User: The target is a DUF86 domain-containing protein from Candidatus Methanofastidiosa.

Target sequence: MKNNVVYLKHIIDSINKIEEFTKFVNYGEFMKNNLVQSAVILNLEIIGETSKHIPLHIKERSFPFYWSFFEDLGNNLIQYYYEVDLELVWETINFRLPELKTQVMDLLCTLDE

Starting minibinder: MTIKEKFEHAKQMYKLYLAILAAADDDDDDDADELLERADRLYELAESFQDQMLDAYEEQKDE

Predicted structure:
């Protein structure tokens, strides 16, 4: 139980880090800024890998949210670092990452006793 | 320390973090608790390097 709280805390912190690096960064700036791109990719990799350590019965409480999307994205970013799909990364951090953050915060509220 | 060096240090700490998480999956009770505390410290250290990286980036942007 407390192990899951540590993992969820780290995922939240990695999401917050992505938000900090992309604060006031638009699409065009993101596509030209190798530093921001690299920081976002690193944190997405950490999110995906750390997610794998959370038990399935905990993840099922987030139904119908798909944790596997982020786990699969993290694997892809690690395996194909030469050829990163920056459009997918941009879509992920703007349209999917906020939902993950909500799910992780909800889980922390129910597990933090 | 340069921005690139700060980023490389963060990456190194996260690699160790992930290795410790993989070791903790062996489900050894007392060892798992110690490994998780070490993982938490490594994560915090990597986060600190990212904070330093962001601070340096903001300084260069303003110049």
């Amino acid at each position: 139980m407390k192990n899951n709280v540590v993992y969820l805390k780290h995922i939240i912190d990695s999401i917050n880090k992505i938000e900090e690096f992309t604060k006031f960064v638009n699409y065009g700036e993101f596509m030209k800024n190798n530093l921001v791109q690299s920081a976002v990719i690193l944190n997405l990799e950490i999110i995906g890998e750390t997610s794998k350590h959370i038990p399935l019965h905990i993840k099922e409480r987030s139904f119908p949210f798909y944790w596997s999307f982020f786990e699969d994205l993290g694997n892809n970013l690690i395996q194909y670092y030469y050829e990163v799909d920056l459009e997918l990364v941009w879509e992920t951090i703007n349209f999917r990452l906020p939902e993950l953050k909500t799910q992780v915060m909800d889980l922390l509220c129910t597990l933090d006793e | 320390m340069t921005i690139k060096e700060k980023f490389e240090h963060a990456k190194q700490m996260y690699k160790l973090y992930l290795a410790i998480l993989a070791a903790a999956d062996d489900d050894d009770d007392d060892d798992a608790d110690e490994l998780l505390e070490r993982a938490d410290r490594l994560y915090e250290l990597a986060e600190s390097f990212q904070d330093q990286m962001l601070d340096a980036y903001e300084e260069q942007k303003d110049e």

Model: All structures and binding effects here are computed rather than measured, and could be mistaken.

User: After K11R, Y17F and L18I in the binder's first helix, how well does it bind?

Model: Probably less well than the starting design, which remains the running best. R11 adds a salt bridge to target E45, and I18 reaches target H53. But F17, lacking tyrosine's hydroxyl, loses the hydrogen bonds to target H10 and T50. The pose shifts, and binder D25 loses its bond to target H53. These losses may outweigh the gains.

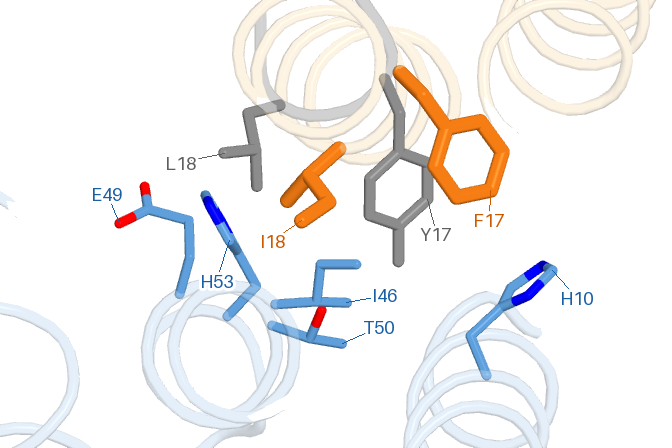
L18I and Y17F near target H10, E49, T50 and H53, with old side chains gray, new ones orange and target residues blue. These views use one predicted model apiece and draw its polar contacts as dashes; the text counts only contacts that most of the models share.

User: Would F7S, L18R and L54Q be considered affinity-maturing?

Model: No, predicted affinity erodes sharply, and no reliable pose emerges. In the start, binder F7 lies against target S38 and L42, L18 against target E49, and second-helix L54 against target E20 and F21. Making them all polar plausibly strips away too much hydrophobic surface.

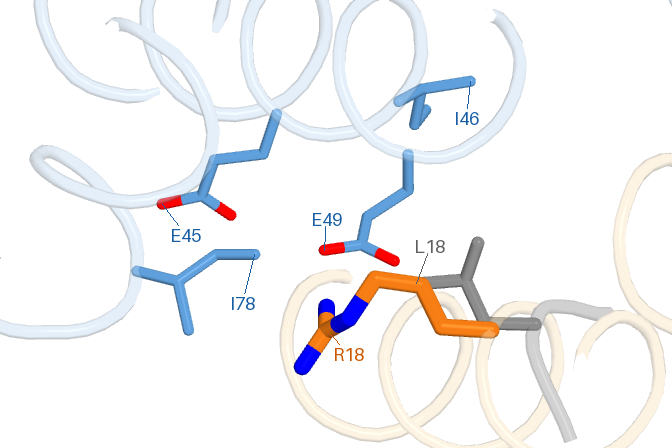
L18R with target E45, I46, E49 and I78.

User: Which binds more tightly, the running best or a mutant with Y17D, E47Q and L54F?

Model: The running best, by a wide predicted margin. E47Q removes a second-helix negative charge near target D13, but aspartate cannot replace binder Y17's ring against target H10, and F54 puts more bulk beside target F21. The mutant's placement is too uncertain to single out a cause.

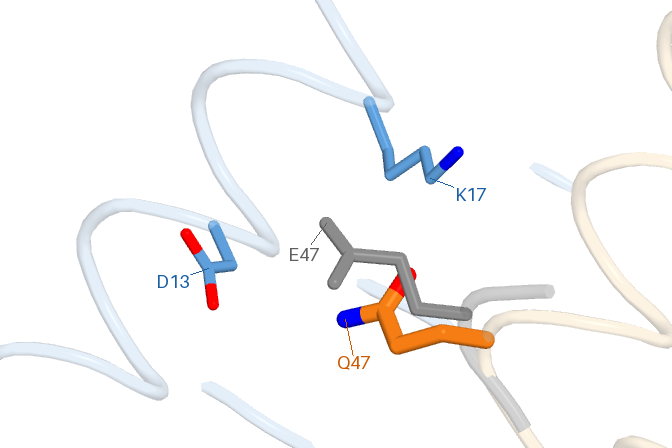
E47Q with target D13 and K17.

User: How do Y14F, E44R and Y57D look for binding?

Model: Poor; predicted binding deteriorates greatly, with no dependable pose. F14 keeps the ring that meets target L42 and I46, and binder E44 has no steady contact to lose. I suspect Y57D, late in the second helix, which removes a ring from target L35 and V36 and a hydrogen bond to target N33.

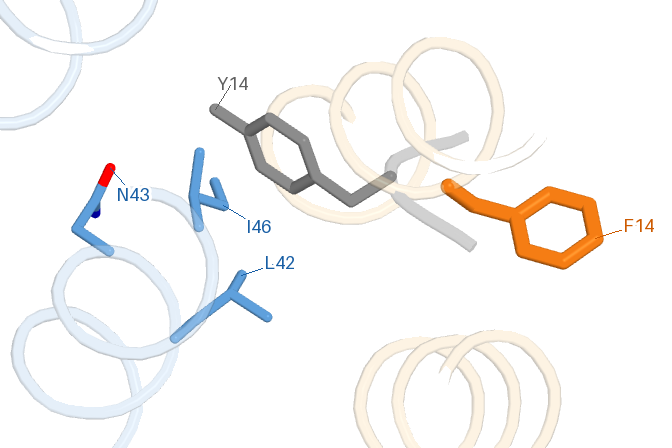
Y14F with target L42, N43 and I46.

User: Do Y17Q, E47M and M53Y cost us anything in binding?

Model: Yes, a great deal in the prediction, which cannot place this mutant reliably. Binder position 17 loses its ring, and M47 offers no charge to target K17. Rigid tyrosine may also fit badly where the second helix's flexible M53 nestles against target F21 and L35.

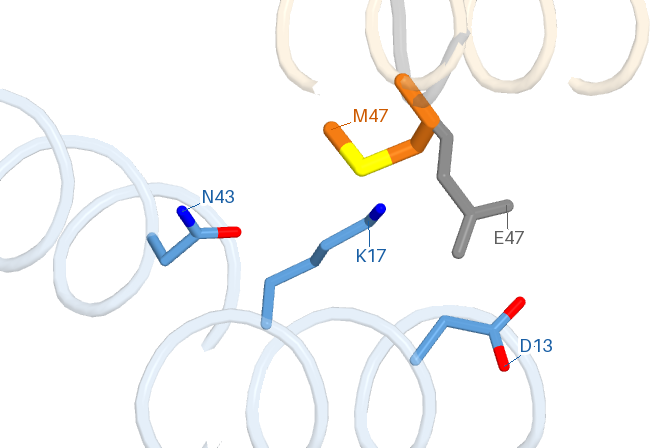
E47M with target D13, K17 and N43.

User: How's binding affected by K11N, Y17W and L54P?

Model: Very negatively, it is predicted, and the pose is unresolved. N11 is shorter than the lysine touching target L42, and W17 lacks the hydroxyl for bonding near target H10 and T50. Proline could also distort the second helix where it meets target F21.

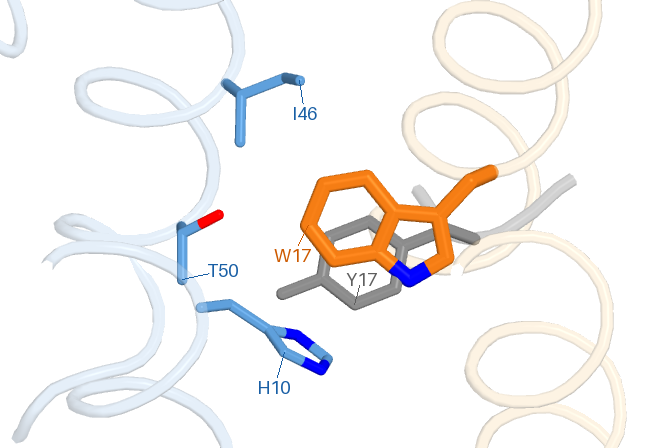
Y17W with target H10, I46 and T50.

User: After Y17H, Y43P and L54Q, how well does it bind?

Model: Probably far less well, with no trustworthy pose. Binder Y43 lies against target H10 and D13 and hydrogen-bonds to target S14 and the H10 backbone. Proline removes that side chain and may kink the second helix, while Q54 is less hydrophobic beside target F21. H17's own effect cannot be separated out.

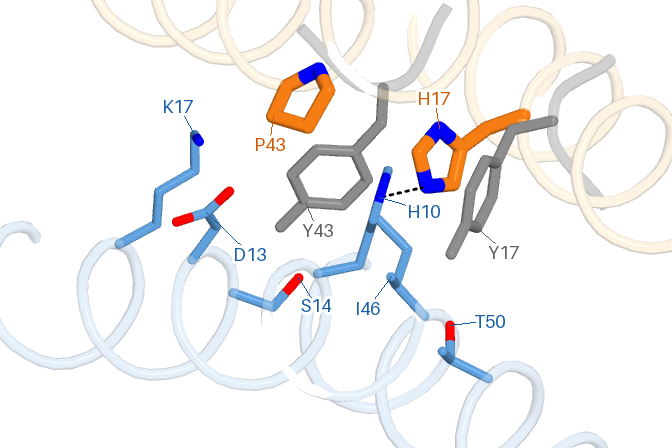
Y43P and Y17H with target H10, D13, S14 and T50.

User: Would D40E, M53L and Y57E, all in the second helix, mature affinity?

Model: No, computed affinity falls steeply and the docking is uncertain. E40 lengthens a side chain that hydrogen-bonds to target H10, and L53 introduces branching beside target F21. E57 again swaps a ring for an acid next to hydrophobic target L35 and V36, a plausible mismatch.

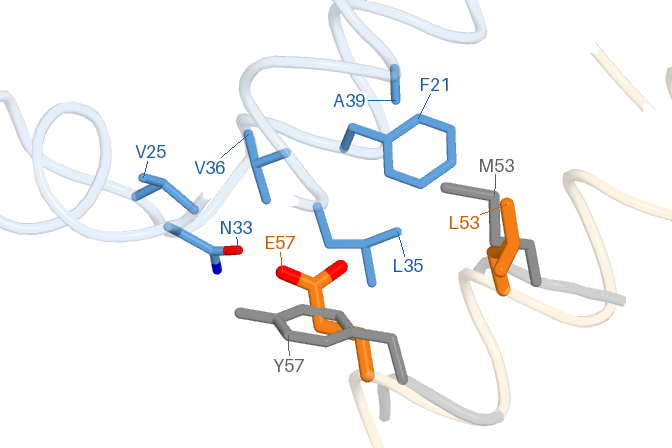
Y57E and M53L with target F21, N33, L35 and V36.

User: Which binds more tightly, the running best or a mutant with Y43R, E47T and Y57F?

Model: The running best is strongly favored; the mutant has no convincing modelled pose. R43 replaces the ring against target H10, T47 shortens the side chain touching target K17, and F57 cannot hydrogen-bond to target N33. Any of these could contribute.

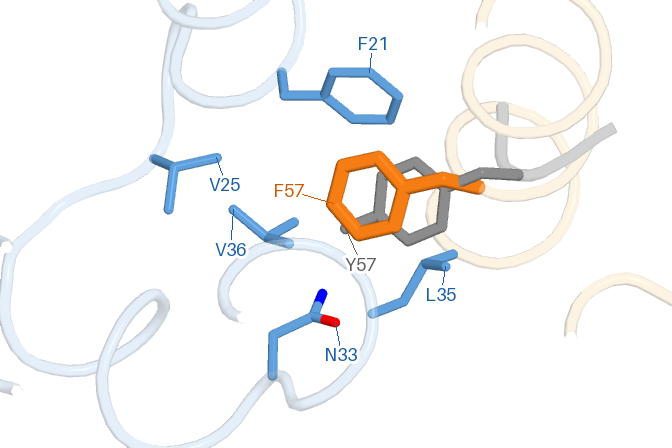
Y57F with target F21, N33, L35 and V36.

User: How do F7Y, D40H and L54M look?

Model: Poor; predicted binding drops heavily, without a credible pose. Binder position 7 gains a hydroxyl near target S38 and L42, H40 replaces the acid bonded to target H10, and M54 stays hydrophobic beside target F21. The starting contacts don't explain so large a fall.

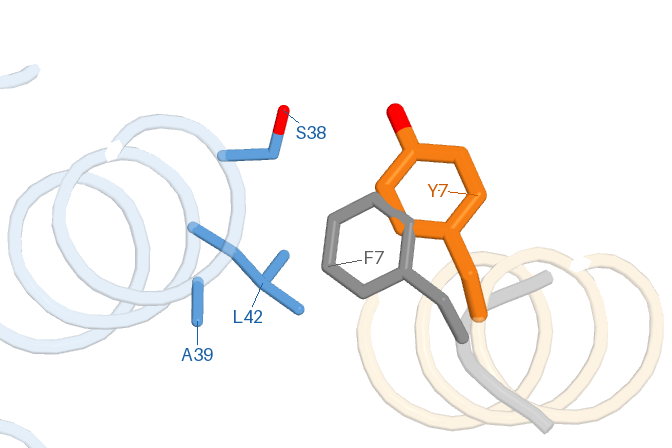
F7Y, laid onto the earlier design's pose, with target S38, A39 and L42.

User: Do K11F, K15R and D25E, all in the first helix, cost us anything?

Model: No, they gain predicted binding, and this mutant becomes the running best. Where K11 meets only target L42, F11 also covers target E45, I46, E49 and I78, probably burying more nonpolar surface. R15 forms a salt bridge with target E49 that K15 lacks. The pose shifts: E25 gives up aspartate's bond to target H53 and grazes the target's N-terminus, while binder K4 reaches target Y81.

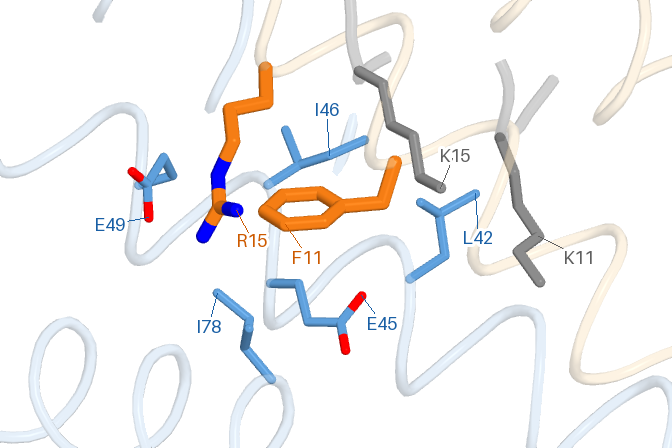
K11F and K15R with target L42, E45, I46, E49 and I78.

User: How's binding affected by I3V, L21M and L54K?

Model: Negatively, by prediction, so none is kept. In the first helix, V3 still touches target L35, and M21 still touches target N3 and Y7. K54 gains a salt bridge to target E20, but binder D51 loses its own to target K17, and binder M53 leaves target F21. Lysine may be unsettling its neighbors.

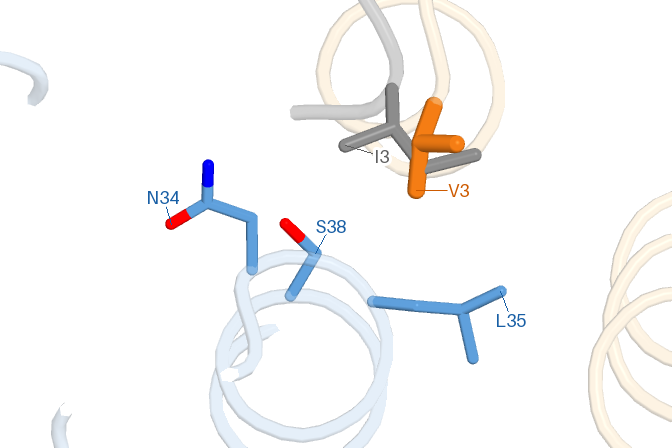
I3V with target N34, L35 and S38.

User: After K4D, Y57H and K61R, how well does it bind?

Model: Probably better, making this the running best. D4, early in the first helix, trades lysine's contact with target Y81 for a hydrogen bond to target S38. H57 leaves target L35 but keeps V36, and meets target F21, bonding to its backbone. R61 rests against target F24, which lysine only brushes. Together they may secure the end of the second helix.

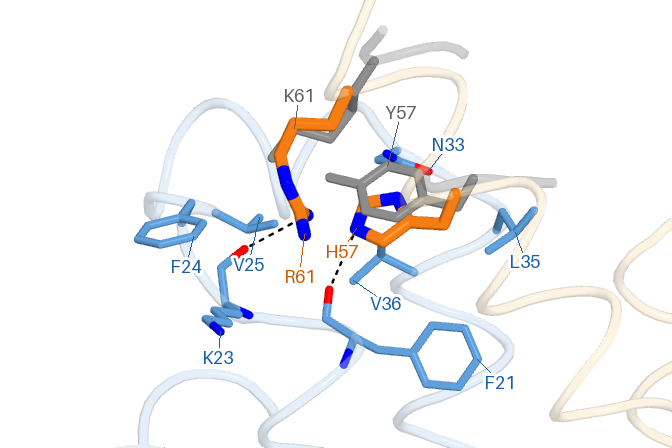
Y57H and K61R with target F21, F24, L35 and V36.

User: Would I3V, F11L and R41T count as affinity-maturing?

Model: No, predicted affinity erodes severely, so they are dropped. Binder position 3 only skims the target either way, and position 41, in the second helix, has no steady contact. L11 retains target L42, E45 and I78 but loses I46 and E49. That points to the value of the larger ring, though F11L is not tested alone.

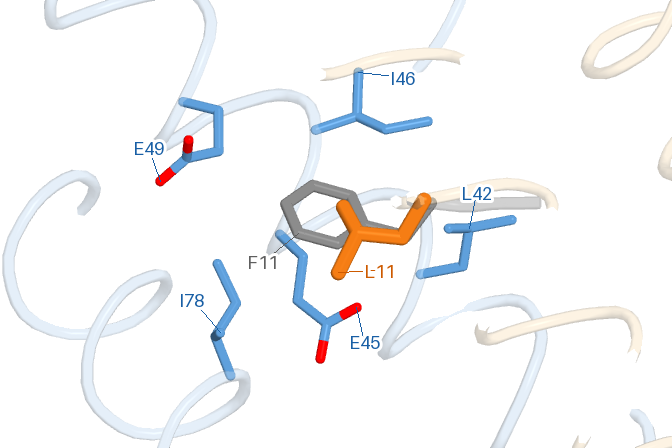
F11L with target L42, E45, I46, E49 and I78.

User: Which binds more tightly, the running best or a mutant with I3V, F7H and L36Y?

Model: The mutant, as modelled, so it becomes the running best. F7 lies against target S38, A39 and L42. H7 keeps L42, reaches target I41 and Y81, and hydrogen-bonds to target S38 and E45, suggesting that a polar ring suits this partly polar site. V3 settles against target L35, second-helix Y36 just grazes target N3, and binder D4 switches its bond to target Y81.

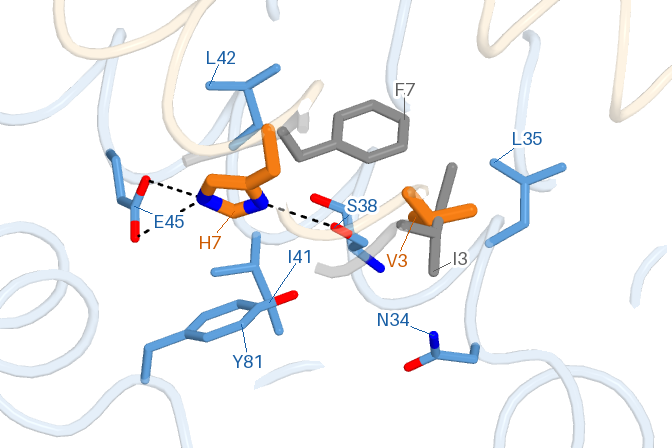
F7H and I3V with target L35, S38, I41, L42, E45 and Y81.

User: How do Y17H, S48G and H57F look?

Model: Unremarkable, with predicted binding about unchanged, so the running best stands. H17 still hydrogen-bonds to target H10, though with less packing, and second-helix position 48 has no steady contact either way. F57 loses the bond to target F21's backbone but adds target V25 and L35, perhaps an even trade.

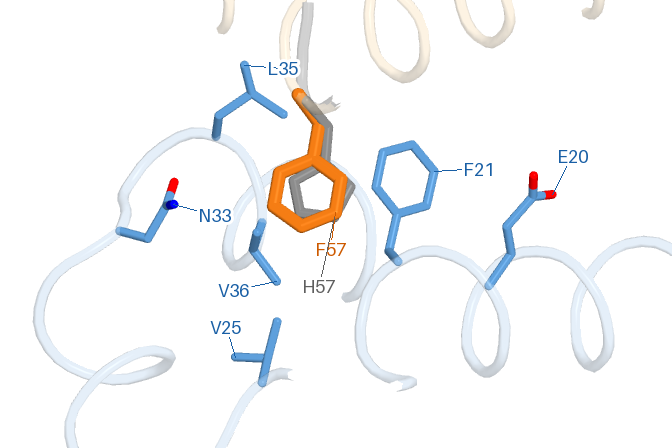
H57F with target F21, V25, L35 and V36.

User: Do L21E, E47K and Q60R cost us anything?

Model: Yes, predicted binding is lost, and they are not kept. E21 stays against target Y7 but loses target N3. Binder E47 has a salt bridge to target K17 in the running best, and K47 breaks it, putting like charges near each other. R60's firmer contact with target L35, and a bridge from binder D51 to target K17, apparently fail to compensate.

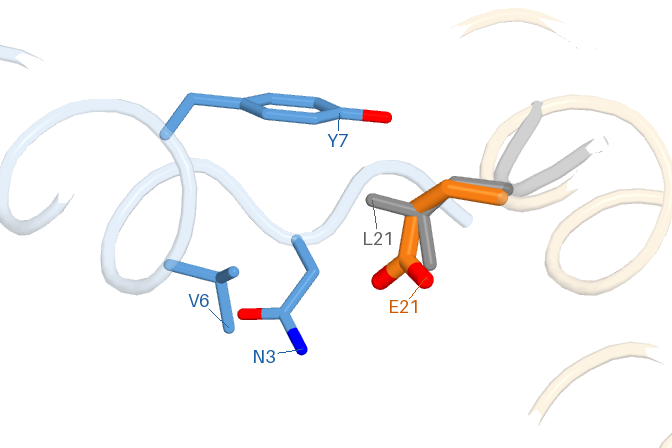
L21E with target N3, V6 and Y7.

User: How's binding affected by Y43H, Q50I and L54M?

Model: It isn't, really, in the prediction, so the running best stays. H43 still lies against target H10, and M54 against target E20 and F21. Mid-helix I50 keeps target K17 and L42 but loses glutamine's hydrogen bond to target N43, and binder R15 loses its bridge to target E49. The largely preserved packing may explain the tie.

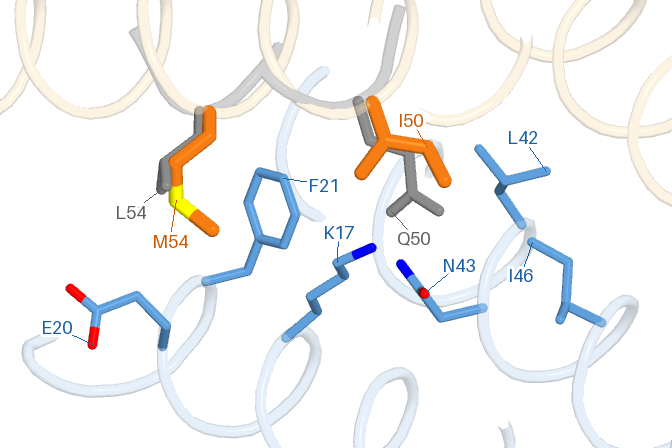
Q50I and L54M with target K17, E20, F21, L42 and N43.

User: Which design comes out best overall?

Model: The one carrying I3V, K4D, F7H, K11F, K15R, D25E, L36Y, Y57H and K61R. It has a confidently modelled interface and is predicted to bind far better than the start.

Final sequence: MTVDEKHEHAFQMYRLYLAILAAAEDDDDDDADELYERADRLYELAESFQDQMLDAHEEQRDE

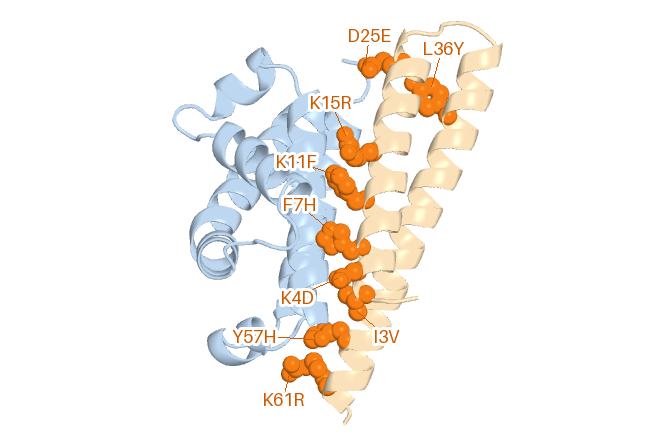
The final complex, with the target pale blue, the binder pale orange and side chains that differ from the start as orange spheres.

User: What does this target want from a binder?

Model: Mutations come in groups, so individual preferences are inferences. On the binder's first helix, the predictions favor phenylalanine at 11 over target L42, I46 and I78, histidine at 7 bonding to target S38 and E45, and arginine at 15 facing target E49. Binder Y14 bonds to target T50, while L18 and L21 cover target Y7.

Around target H10, they favor rings at binder 17 and 43, either tyrosine or, in the final design's setting, histidine. The second helix does best with an acid at 47 for target K17, methionine at 53 and leucine or methionine at 54 against target F21, histidine or phenylalanine at 57 against target F21 and V36, and arginine at 61 against target F24.

The predictions argue against helix prolines, shrinking binder F11, acids at binder 17, 21 or 57, lysine at 47, and polar replacements for L54. A new salt bridge is not enough when packing and hydrogen bonds are lost around it.